# Side-chain replacements in a minibinder for an Hpt domain

The target is an Hpt domain-containing protein from Magnetococcales: MSSQGGERCINHEKLHHLRLETGTGFERVLALFLKNLPGRLSALSEAWLGNDRLLLRQTAHKLKGTSATFCADDFSLLCAQLEKSAEEAPAEHIEQLLQQVAAEGEQVRIALHDLLLQTLAER

The starting binder has 68 residues: DRDIYEAAIEFIRYLIERLFRRGKITEKQAEEFYRMAEEVQKKVEKGASDEELEDALDEMFAKLSEFR

Predicted starting complex, target first:
């Protein structure tokens, strides 16, 4: 367990229970989330660069929900903070949150990708 | 790769049932969420684009997460 930061970004106990309860659909839906995550992260930056604060809020809202579903609670909290701040916060605050969301999002991607590979190997 | 969207819809139906059984949503709310899931299923059957389907699924996950 050499990368503790990445593994702690996911609540593994909650996710394990979800996997057991949902059975065969879990891996496929997790794969879909992982496929889309980089594009959704890029969409946040693109909305900001385009001066579209409403789109920024809407995109953060969607990431908050999907990441919460896969038990990425810290990432989901950062997305919630971005959603709350998107329309009225100063630019420096938004840019700081975007950096944090990008960094945590990459850790979530790594952790969930590793979990997906582990889950598929157990089948 | 359309089977992944059908799997995601079944996963969403599981999440709706879980919320209802845990008392997080009312029966009326569960019925509305099931109708929304059926609308996404209809989009799959009509051959909607991957982008349209993925946006619809993201919206469902976002709505359900409000009741965790």

The site is a mostly helical surface. The target's L18, F26, V29, L32 and F70 offer hydrophobic contacts, E21 is acidic, and R28, K35, R40 and K62 are basic. The site also includes a loop at T24 and G25 and a helical stretch from H61 to F70. The binder meets it with helices 1 and 3.

All structures and outcomes here are computed at the binding interface, not measured. Each candidate is built on and compared with the baseline, the best design so far.

## L57I

L57, on binder helix 3, only grazes the target's L32. Would L57I be expected to raise or lower binding?

Prediction: Neither; binding likely stays about the same, and the baseline stands.

Isoleucine grazes L32 just as lightly, so the shape of this side chain seems to matter little. Elsewhere, binder R68 loses its salt bridge to target D73.

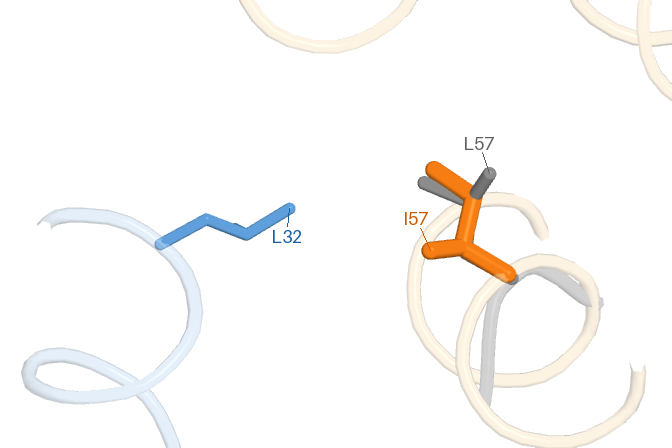
L57I beside target L32, with the old side chain in gray, the new one in orange and target residues in blue. Here and below, any dashes link polar atoms that lie close in one sampled model; a bond that most other predictions lack is treated as absent in the text.

## A7V

A7, on binder helix 1, lies at the edge of contact with target R28 and V29. What is the likely effect of A7V?

Prediction: Likely a gain in binding. A7V enters the baseline.

Valine rests against target G25 and R28. Glycine has no side chain, so it probably leaves room that valine fills better than alanine. Binder D1 and D3 also gain salt bridges to R28, while binder Y5 leaves target L32.

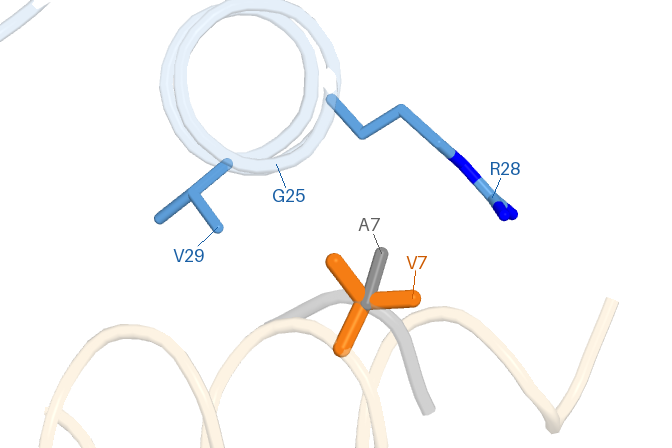
A7V with target G25, R28 and V29.

## A62L

A62, on binder helix 3, sits against target H61. Does predicted binding survive A62L intact?

Prediction: No, it weakens greatly, and the replacement is dropped.

Leucine reaches target G65 as well as H61, but binder F11 and Y14 lose their packing with target T69 and E21, respectively. New contacts from binder R18 and D58 evidently do not compensate. A bulky nonpolar group may fit poorly against this stretch of backbone and shift the binder.

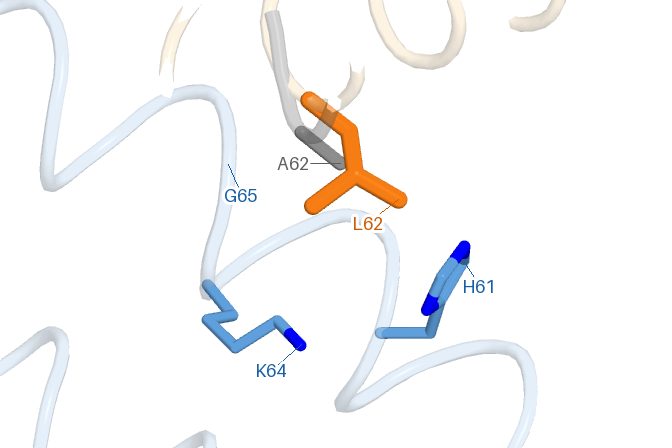
A62L with target H61, K64 and G65.

## A8P

A8, on binder helix 1, brushes target V29. Which way does the computed affinity move with A8P?

Prediction: Sharply downward. A8 stays.

Proline gains contact with V29, but binder D1, D3 and I4 lose their hold on target R28. Proline lacks the amide hydrogen needed for helical hydrogen bonding, so it probably distorts the start of the helix.

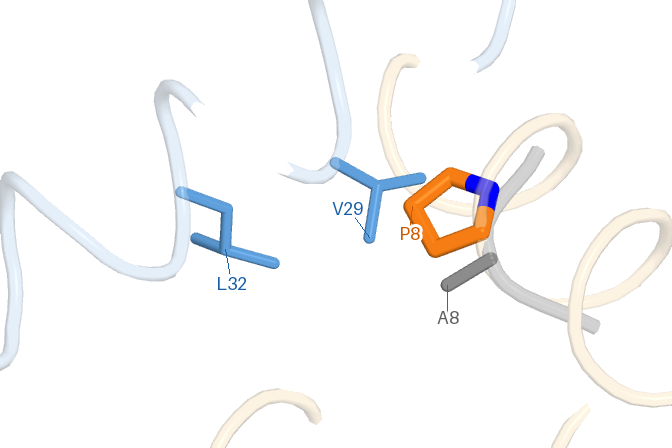
A8P with target V29 and L32.

## E54R

In the baseline, E54 on binder helix 3 lies against target L32 and hydrogen-bonds to N36. Is E54R beneficial, detrimental or neutral?

Prediction: Strongly detrimental to modelled binding. E54 is kept.

Arginine loses those contacts and brings positive charge close to target R40. Repulsion from this basic patch is a likely cause. Binder F11 also slips off target T69.

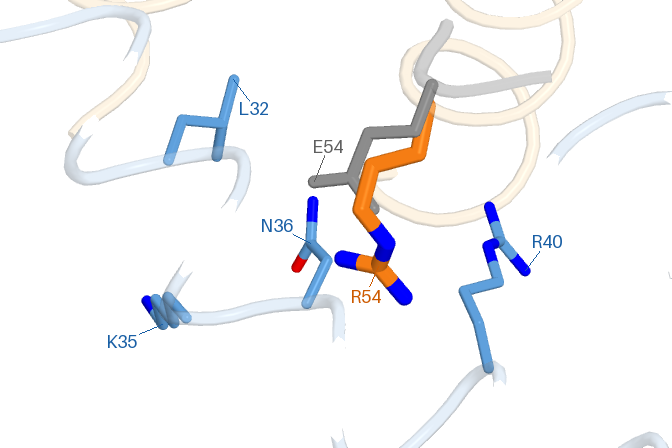
E54R with target L32, K35, N36 and R40.

## Y14K

Y14, on binder helix 1, leans on target E21 and T22 and hydrogen-bonds to E21. What happens to binding in the Y14K variant?

Prediction: It likely goes up. The baseline becomes A7V/Y14K.

Lysine stays against T22 and now hydrogen-bonds to its backbone, while binder R18 settles against E21. The target helix ends here, and exposed carbonyls at a helix end welcome a positive hydrogen-bond donor, which may explain the gain.

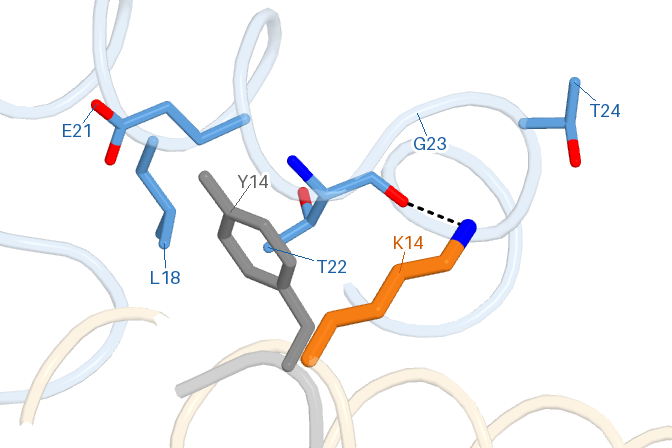
Y14K with target L18, E21, T22, G23 and T24.

## A62N

Binder A62 still sits against target H61. Relative to the baseline, would A62N be expected to raise or lower binding?

Prediction: Neither; binding is likely unchanged, so alanine stays.

Asparagine touches target H61 and G65 and hydrogen-bonds to their backbone. Those gains may be offset as binder E54 and D55 lose salt bridges to target K35 and R40. Asparagine is close to leucine in size, which suggests that bulk alone does not explain the A62L result and that polarity matters here.

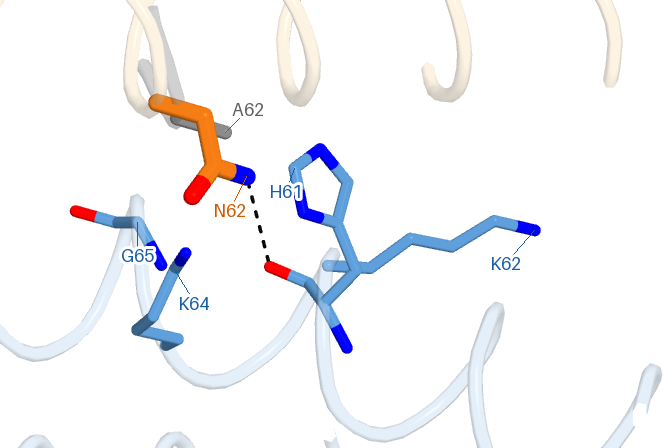
A62N with target H61, K62, K64 and G65.

## F61H

F61, on binder helix 3, rests on target T66 and T69. What is the likely effect of F61H?

Prediction: Likely stronger binding. The baseline becomes A7V/Y14K/F61H.

Histidine keeps that packing, extends it to target G65 and hydrogen-bonds to T69. A polar ring plausibly suits these threonines because it can both cover them and pair with a hydroxyl. Binder K14 also gains a hydrogen bond to the backbone of target T24, although binder F11 leaves target L18.

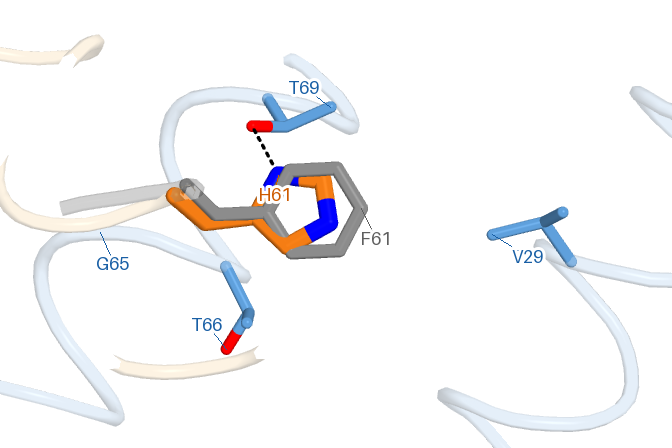
F61H with target V29, G65, T66 and T69.

## D3E

D3, on binder helix 1, forms a salt bridge with target R28. Does predicted binding survive D3E intact?

Prediction: Yes, intact but no better. The baseline stands.

Glutamate makes the same bridge, so either acid appears to serve. Elsewhere, binder R22 pairs with target E21, and binder K14 loses its bond to target T24.

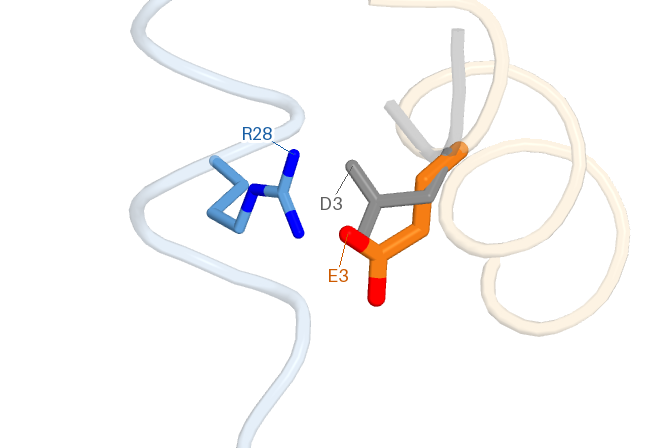
D3E with target R28.

## E17K

E17, on binder helix 1, has no lasting contact with the target. In which direction does the computed affinity move with E17K?

Prediction: It stays about where it was, and E17 remains.

Lysine finds no partner either. Unlike at position 54, this charge reversal is probably too far from the target to be felt.

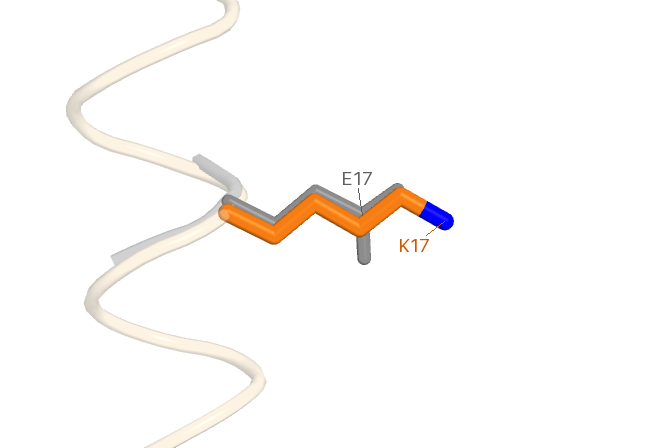
E17K, with no target residue near enough to draw.

## V7K

Binder V7 nestles against target G25 and R28. Which label fits V7K: beneficial, detrimental or neutral?

Prediction: Detrimental to modelled binding. Valine is retained.

Lysine only skims target R28 and V29, much as alanine did. A long, flexible side chain probably fills the space at G25 less well than compact valine, and its charge is a poor match for R28.

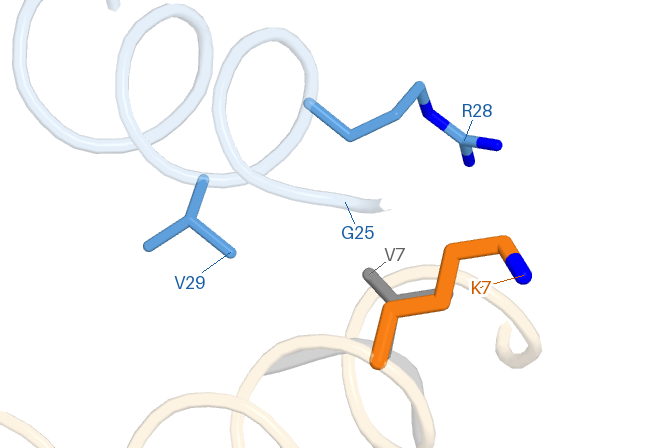
V7K with target G25, R28 and V29.

## F11I

F11, on binder helix 1, sits among target T22, F26, V29, T69 and F70. What happens to binding in the F11I variant?

Prediction: It likely falls a long way. F11 stays.

Isoleucine keeps T22 and V29 but no longer reaches F26, T69 or F70. Binder residues 4, 7 and 8 now press on V29, while V7 leaves target R28 and binder K14 loses its bonds to the target backbone. The aromatic ring appears both to fill the pocket and to position the helix.

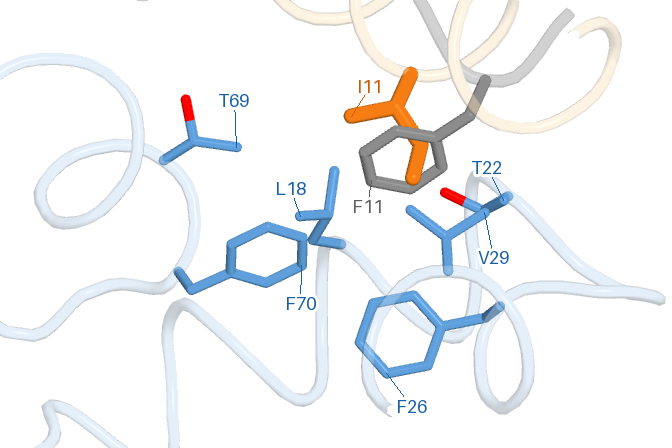
F11I with target L18, T22, F26, V29, T69 and F70.

## K46N

K46, on binder helix 2, makes no persistent target contact. Would K46N be expected to raise or lower binding?

Prediction: Neither; it likely leaves binding as it is, and is not carried forward.

Asparagine also stays clear of the target, as might be expected on a helix outside the interface.

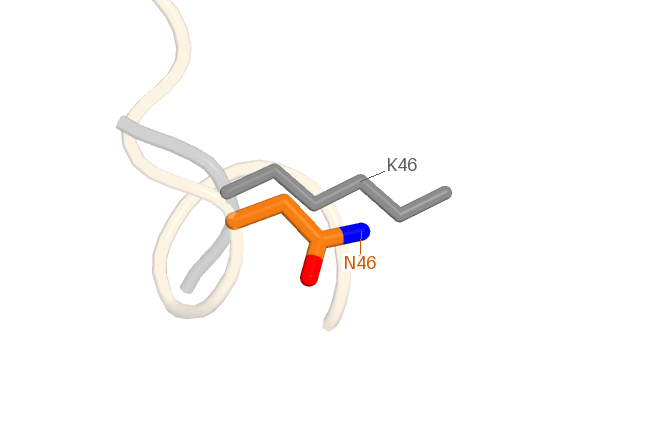
K46N, with no target residue within drawing range.

## E27K

E27, also on binder helix 2, has no regular partner on the target. What is the likely effect of E27K?

Prediction: Likely no real change in binding. The baseline stands.

Lysine remains out of contact. A salt bridge appears between binder R22 and target E21, without evident benefit.

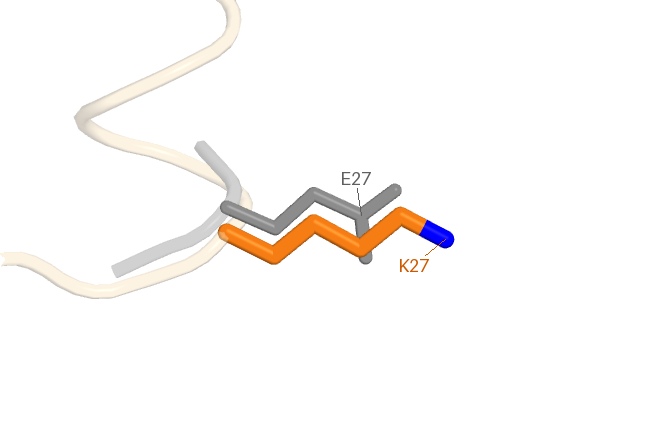
E27K, with no target residue close enough to show.

## D1S

D1, at the binder's N-terminus, holds no stable target contact in the current baseline. Does predicted binding survive D1S intact?

Prediction: Yes, essentially unchanged. D1 is kept.

Serine merely brushes target R28, and binder R22 again pairs with target E21. The terminal charge seems dispensable, perhaps because binder D3 already engages R28.

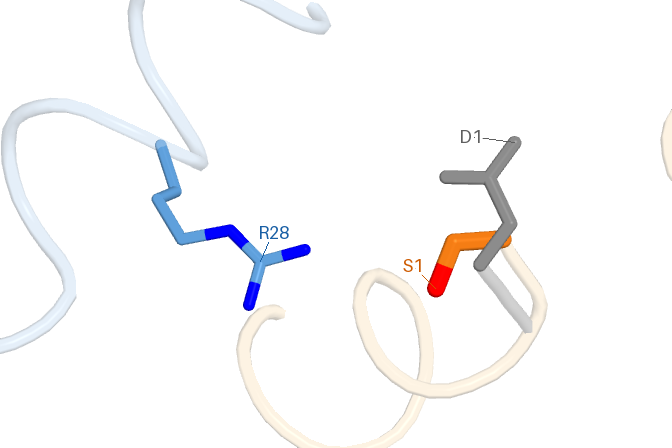
D1S with target R28.

## R22N

In the baseline, R22 on binder helix 1 does not consistently touch the target. Which way does the computed affinity move with R22N?

Prediction: Nowhere to speak of. R22 remains.

Asparagine makes no lasting contact, though binder F11 regains target L18. The arginine's occasional bridge to target E21 therefore seems to contribute little.

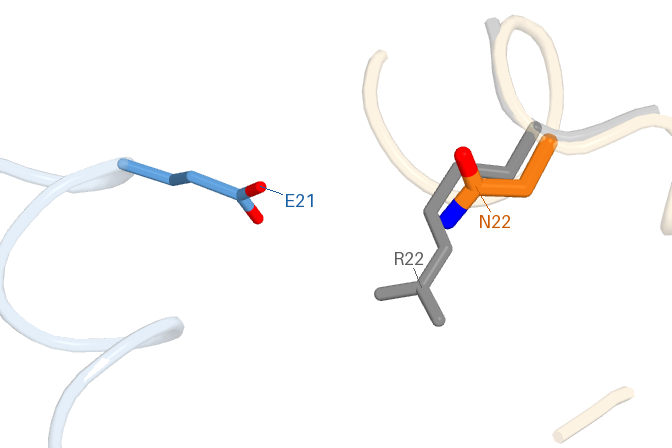
R22N with target E21.

## What the target wants from a binder

The best design overall is A7V/Y14K/F61H, with a confidently modelled interface and predicted binding far better than the start's: DRDIYEVAIEFIRKLIERLFRRGKITEKQAEEFYRMAEEVQKKVEKGASDEELEDALDEMHAKLSEFR

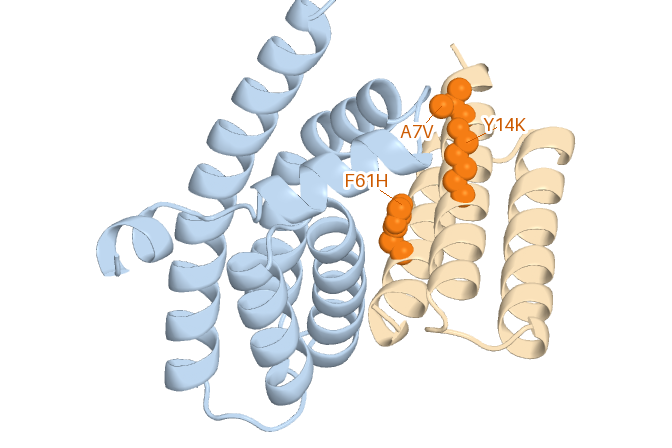
The final complex, with the target in pale blue, the binder in pale orange and side chains that differ from the start as orange spheres.

On binder helix 1, the predictions favor an aromatic anchor, F11, in the pocket lined by target F26, V29 and F70. They also favor compact, nonpolar valine at position 7 against target G25 and R28, and lysine at 14 to bond with the backbone of target T22 and T24. Either acid at position 3 can pair with target R28. Binder I4 lies on target R28 and L32, and binder R18 pairs with target E21, though neither is varied here.

On helix 3, they favor histidine at 61, which packs against and hydrogen-bonds to target T69, and alanine or asparagine at 62. Acidic side chains suit the target's basic patch: binder E54 bonds to target N36, while the untested D55 and D58 pair with target R40.

The predictions disfavor proline at binder position 8, lysine at 7, isoleucine in place of the ring at 11, arginine at 54 and leucine at 62. The replacements tried at the margins or away from the interface, at positions 1, 17, 22, 27, 46 and 57, make little computed difference.